Researcher: The target is the bacterial HTH-type transcriptional regulator ZntR.

Target sequence: MTTRPMRIGEAARQAGISAKTLRFYEAVGLLPSPPRSEGGYRLYSEGDLRLLRFVRTARALGLSIREIRSILAHSCPCDELRDLMEARRRTLEAQIRALEEQRARLERLLATWDDLPGAPAEGYFCPRLERAAL

Starting minibinder: GLSEAEKEERRAEMRPLFREYLERYRALKAAGAPQEDLMAAELESFGRIDDIAEKAGLEDFFREGVDKVFAQ

Here is the predicted structure of the unmutated complex.
């Protein structure tokens, strides 16, 4: 049982990416060069679509072109993919913690905002801003 | 259609851009740059080279250059 090949517009639409992005992924080797019709059009298979969806997802999770090429070059890439995903998760968790600390600092400053004098004396920087530096 | 001479000019334009990417990548790695900076350098460099290749009909030359870059 075979599926009919698709031209680039349909393949891009079904993969949820632009035709330019699809060609870029092909150009950088994340997708094999597809066969061409007699008229010279690229013809994409259902297998190409599955690969495009994988590449789109991996890029969205922050994997580089180099990393994705390495994964796709291995016959059994599962452990390498897992390790890369774990590293990305740890990086994201660290970023979330840093943002949570920043938010908490702002919340403390705002909660104590009215403990400082109102408008500063002429020529002063805002006392509330000076407190934030502590 | 570009002439073969014009295509060779485009190839000569593309070759140093591949080298510039490798130098940039190595510098970012040595500096411990975050993943986002590595990804941005990829998109910027290969996007620029791909634009030249697309306009000149040099897609095969571009793919060869990419393969050489990632073989290193």

Modeller: All the structures and binding outcomes here are computed predictions, not measurements.

Researcher: What does E42->R, in the binder's second helix, do?

Modeller: It is inferior to the start by the score. Binder E42 forms a salt bridge with target R59 and rests against target I65. With arginine, the binder cannot be placed with confidence, plausibly because a positive side chain now faces another positive charge. The start remains the baseline.

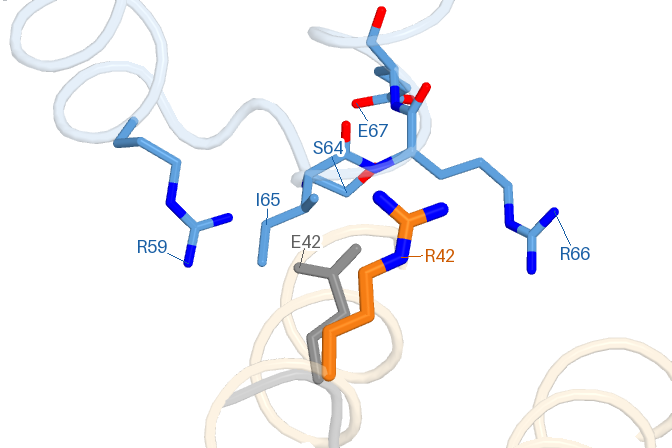
E42->R overlaid on the earlier pose, with the old side chain gray, the new one orange, and target R59, S64, I65, R66 and E67 blue. In every panel, a dashed line is a polar contact in that particular model; the discussion ignores those that don't recur across predictions.

Researcher: And L22->K, in the first helix?

Modeller: The score puts it about level with the baseline, which stays. Binder L22 only grazes target R66, and lysine finds no lasting partner, so this position seems to contribute little to the interface.

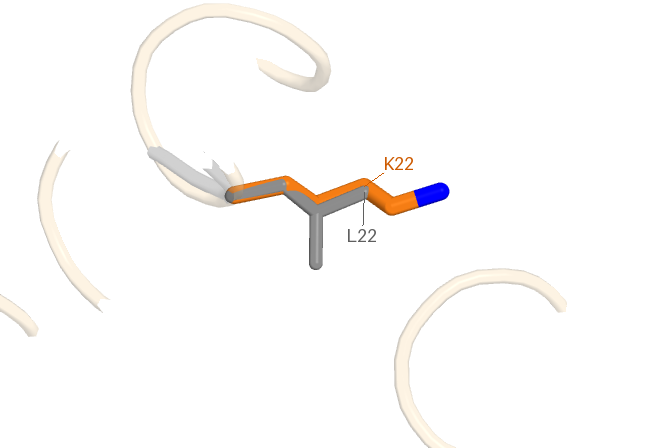
L22->K, with the old binder overlaid on the new pose and no target residue near enough to draw.

Researcher: How does E42->L fare?

Modeller: This variant is far inferior by the score and has no reliable predicted placement. Leucine could in principle lie against target I65, but it cannot pair with target R59. That suggests hydrophobic contact alone is not enough here.

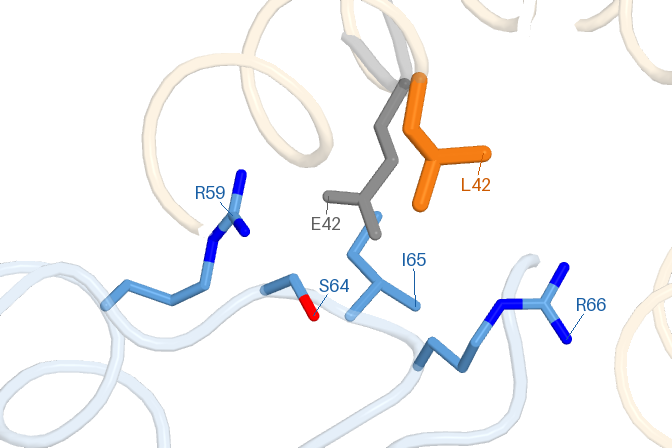
E42->L overlaid on the earlier pose, beside target R59, S64, I65 and R66.

Researcher: What about M39->Q, in the second helix?

Modeller: It is roughly equal by the score and is not kept. Like methionine, glutamine lies against target R59, and its amide adds a hydrogen bond to that residue's backbone. Binder Q35 also meets target R88, while binder R63 reaches target G29 but nears the like charge of target R69. These changes bring no net advantage.

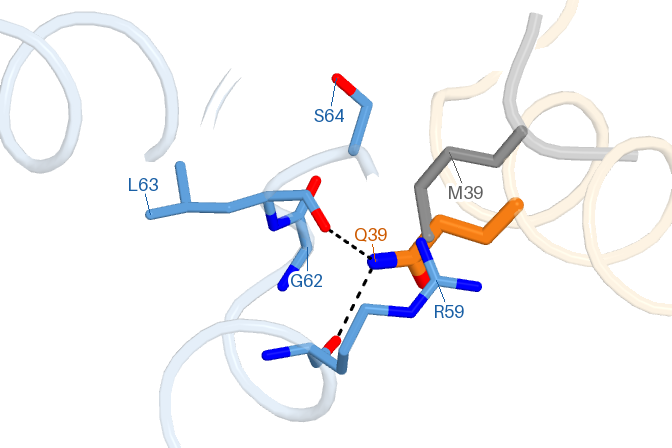
M39->Q with target R59, G62, L63 and S64.

Researcher: What happens with R63->W, in the third helix?

Modeller: By the score, it is far inferior. Binder R63 only brushes target S33 in the baseline, yet with tryptophan the binding arrangement becomes uncertain. The bulky ring may be hard to accommodate, but the old contact does not explain so large a loss.

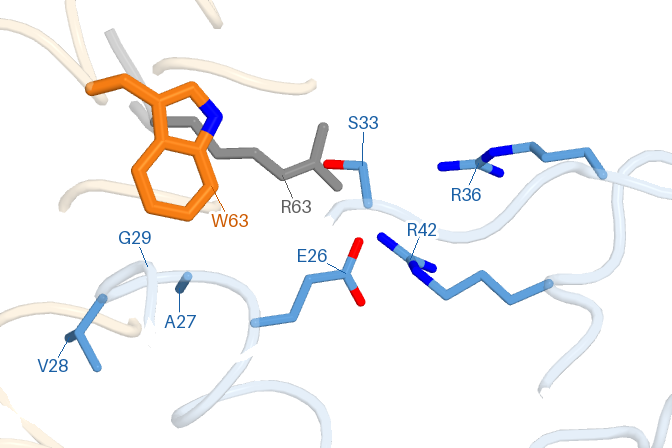
R63->W with target E26, A27, V28, G29, S33, R36 and R42.

Researcher: And E42->M?

Modeller: Methionine is far inferior by the score, with no dependable model of the complex. It is long and flexible like glutamate but has no charge to offer target R59, so reach alone appears insufficient.

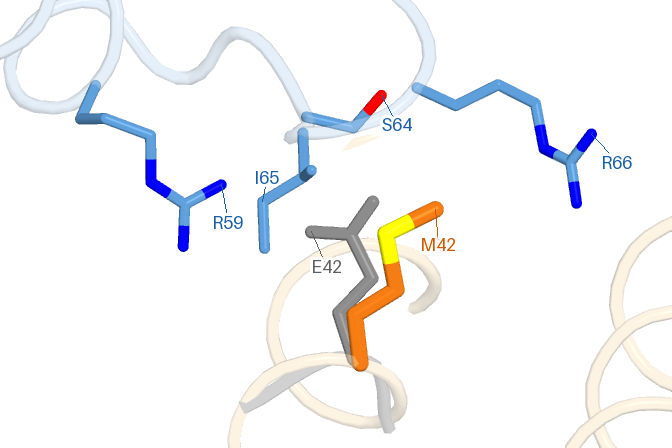
E42->M overlaid on the earlier pose, near target R59, S64, I65 and R66.

Researcher: How does F46->L, in the second helix, compare?

Modeller: It is superior by the score and becomes the baseline. Phenylalanine touches target F24 and V28, whereas leucine keeps only F24. Elsewhere, binder R63 gains contact with target G29 and approaches the positive target R69. A smaller hydrophobic side chain may let the helices settle more comfortably, even though it touches less of the target itself.

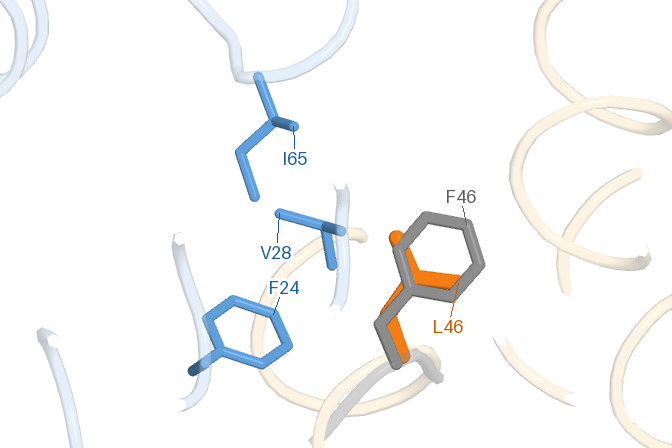
F46->L with target F24, V28 and I65.

Researcher: On that baseline, what does E42->Y give?

Modeller: A far inferior variant by the score. In this baseline, binder E42 pairs with target R59, sits against target S64 and I65, and hydrogen-bonds to the backbone of target I65 and R66. Tyrosine's large neutral ring probably cannot reproduce that network, and the binder's position becomes uncertain.

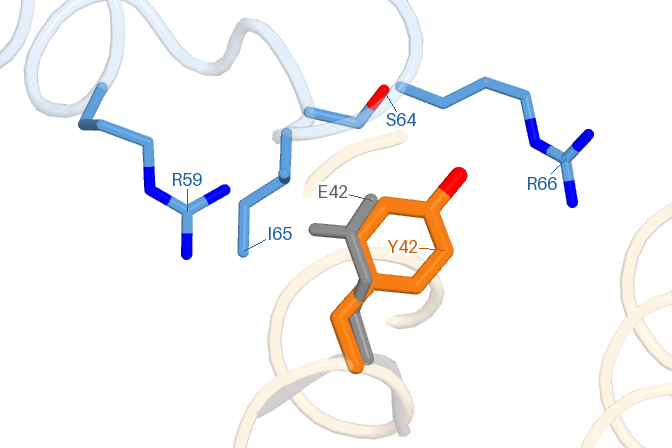
E42->Y overlaid on the earlier pose, with target R59, S64, I65 and R66.

Researcher: And E42->T?

Modeller: Threonine is also far inferior by the score, and no trustworthy placement emerges. Its hydroxyl can form hydrogen bonds, but the side chain is uncharged and probably too short to link target R59 with the backbone that glutamate reaches.

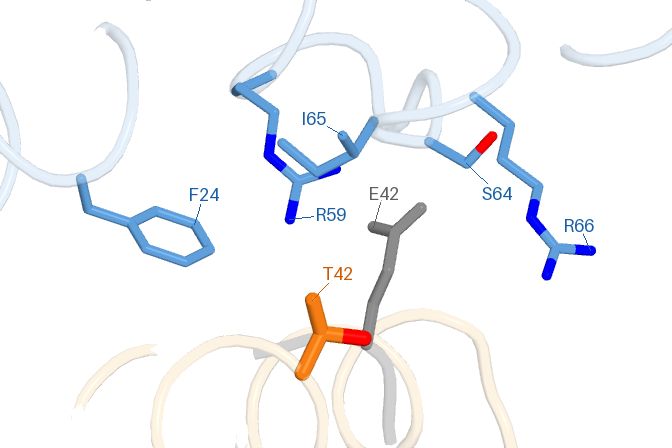
E42->T with target F24, R59, S64, I65 and R66.

Researcher: What about E42->N?

Modeller: The score rates it far inferior, again without a reliable bound arrangement. Asparagine can accept hydrogen bonds, but it is shorter than glutamate and cannot form the salt bridge to target R59. Polarity alone seems no substitute for a well-placed carboxylate.

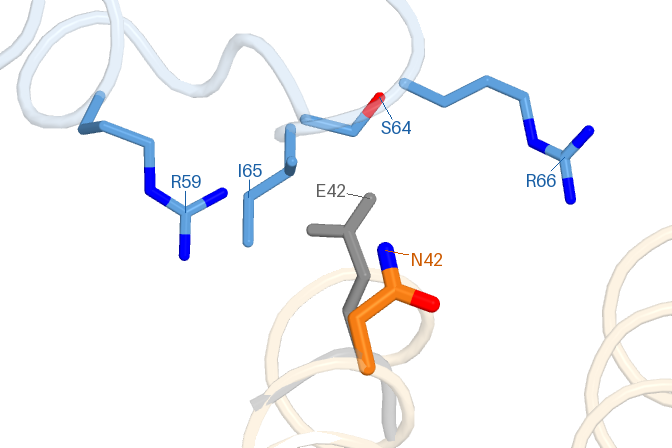
E42->N overlaid on the earlier pose, next to target R59, S64, I65 and R66.

Researcher: What does F70->M do in the third helix?

Modeller: This mutation is superior by the score and joins F46->L in the baseline. Methionine keeps phenylalanine's contacts with target I65, R66 and R69. Target R66 also gains hydrogen bonds to the backbone of binder M70 and to binder Y25. A flexible chain may fit among these long side chains more easily than a rigid ring.

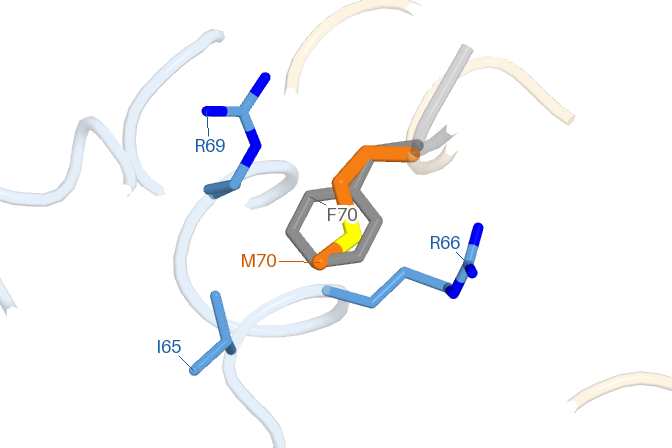
F70->M with target I65, R66 and R69.

Researcher: How about E54->R, in the second helix?

Modeller: It is about even by the score, so the baseline stands. The salt bridge to target R23 gives way to neighbouring positive charges, and binder D51 loses its bridge to target K20. These pairs apparently matter little, as is often true of salt bridges exposed to water.

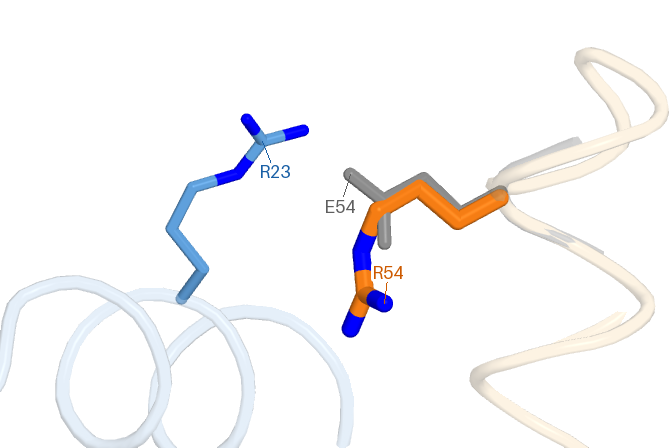
E54->R with target R23.

Researcher: And D67->E, in the third helix?

Modeller: That is far inferior by the score. Either acid forms a salt bridge with target R69, but binder Y25 loses its hydrogen bond to target R66, and binder M39 loses contact with target L63. Binder R63 also moves away from the like charge of target R69. The extra methylene may shift the binder, though that is only an inference.

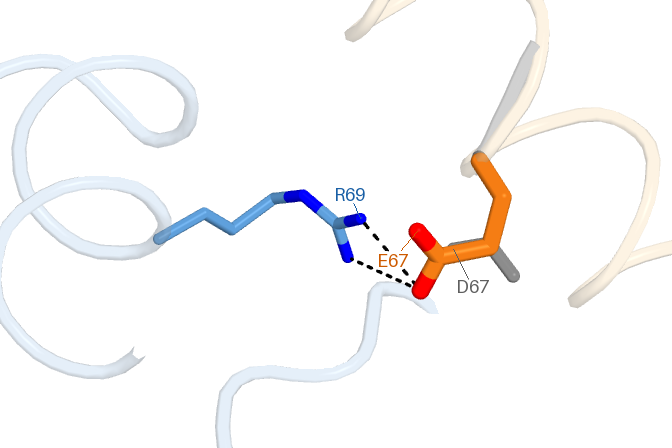
D67->E with target R69.

Researcher: What comes of M39->R?

Modeller: By the score, the variant is far inferior. Binder M39 now lies across target R59, G62, L63 and S64. Arginine retains only R59, bringing like charges together, and the bond from binder Y25 to target R66 disappears. Since neutral glutamine is tolerated on the starting design, the positive charge is a likely cause.

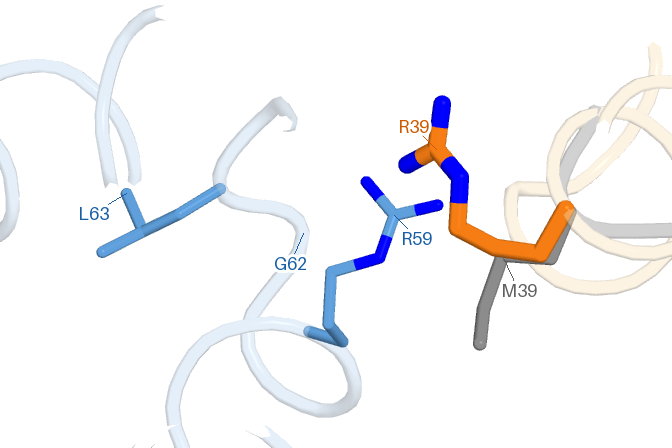
M39->R, with the old binder overlaid on the new pose, beside target R59, G62 and L63.

Researcher: How does D50->F, in the second helix, fare?

Modeller: Phenylalanine is superior by the score and is carried into the baseline. Aspartate touches only target F24, while the ring spreads over target R23, F24 and A27. Binder E54 also settles against target R23. This largely nonpolar stretch of helix probably suits an aromatic ring better than a carboxylate, which is costly to take out of water.

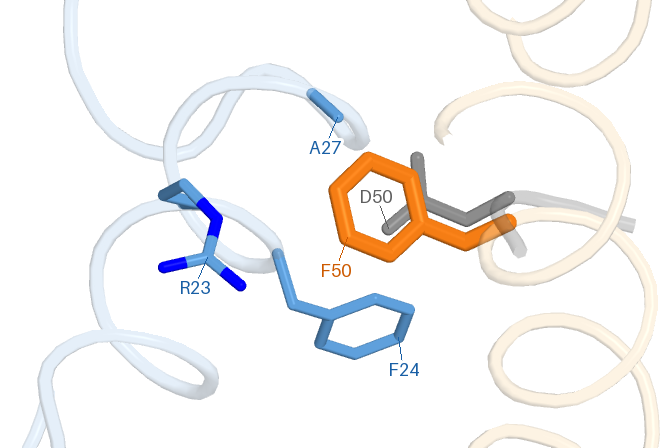
D50->F with target R23, F24 and A27.

Researcher: What about D67->N?

Modeller: It is comparable by the score, and the baseline keeps aspartate. A hydrogen bond replaces the salt bridge to target R69, and binder R63 no longer sits near that arginine. Taken with the glutamate variant, this suggests that length matters more than charge at binder position 67.

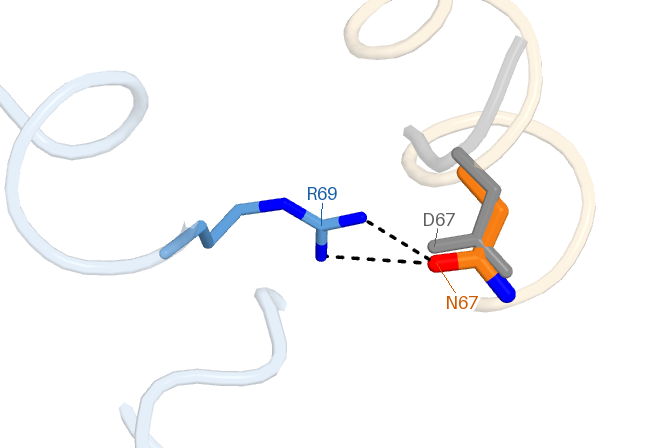
D67->N with target R69.

Researcher: And V69->G, in the third helix?

Modeller: Glycine comes out far inferior by the score. The backbone hydrogen bond to target R66 survives, but binder M39 loses touch with target L63 and S64. The local contact does not explain the result. Glycine may loosen the helix or remove support within the binder.

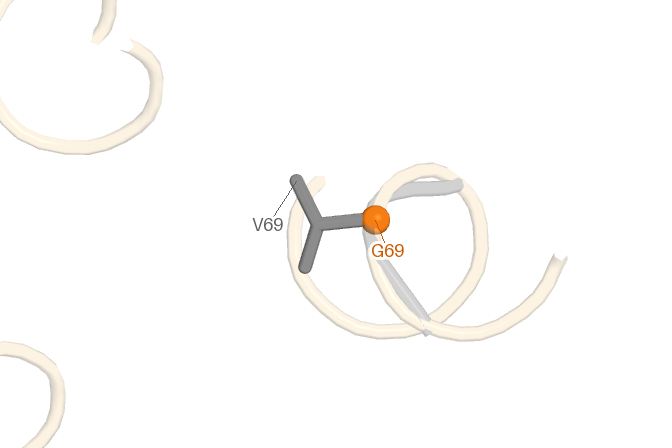
V69->G, with no target residue near enough to draw.

Researcher: Which design ranks highest overall?

Modeller: The one carrying F46->L, F70->M and D50->F. It is far superior to the start by the score, and its interface is predicted with confidence.

Final sequence: GLSEAEKEERRAEMRPLFREYLERYRALKAAGAPQEDLMAAELESLGRIFDIAEKAGLEDFFREGVDKVMAQ

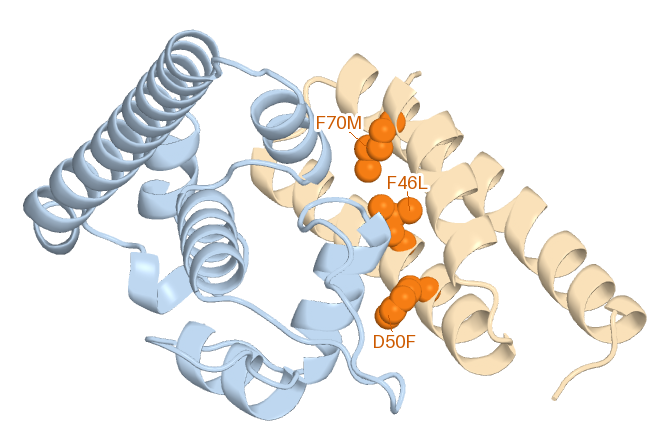
The whole final complex, with the target pale blue, the binder pale orange and side chains that differ from the start as orange spheres.

Researcher: So what does this target want from a binder?

Modeller: The predictions favor glutamate at binder position 42, where it pairs with target R59 and bonds to the backbone of target I65 and R66. Every replacement tried, whether positive, hydrophobic, aromatic or polar, is inferior.

They also favor well-fitted hydrophobic side chains: binder L46 and F50 around target F24, and binder M70 against target I65, R66 and R69. Phenylalanine is preferred to aspartate at 50, but slimmer residues are preferred to it at 46 and 70. Binder L43, F62 and V66 complete the modelled cover of target F24, A27 and V28, although no variant tests them.

Elsewhere on the binder, the predictions favor neutral methionine or glutamine at 39 and short aspartate or asparagine at 67, while 22 and 54 tolerate the positive residues tried. For predicted binding, avoid replacing E42, and avoid arginine at 39, tryptophan at 63, glutamate at 67 and glycine at 69.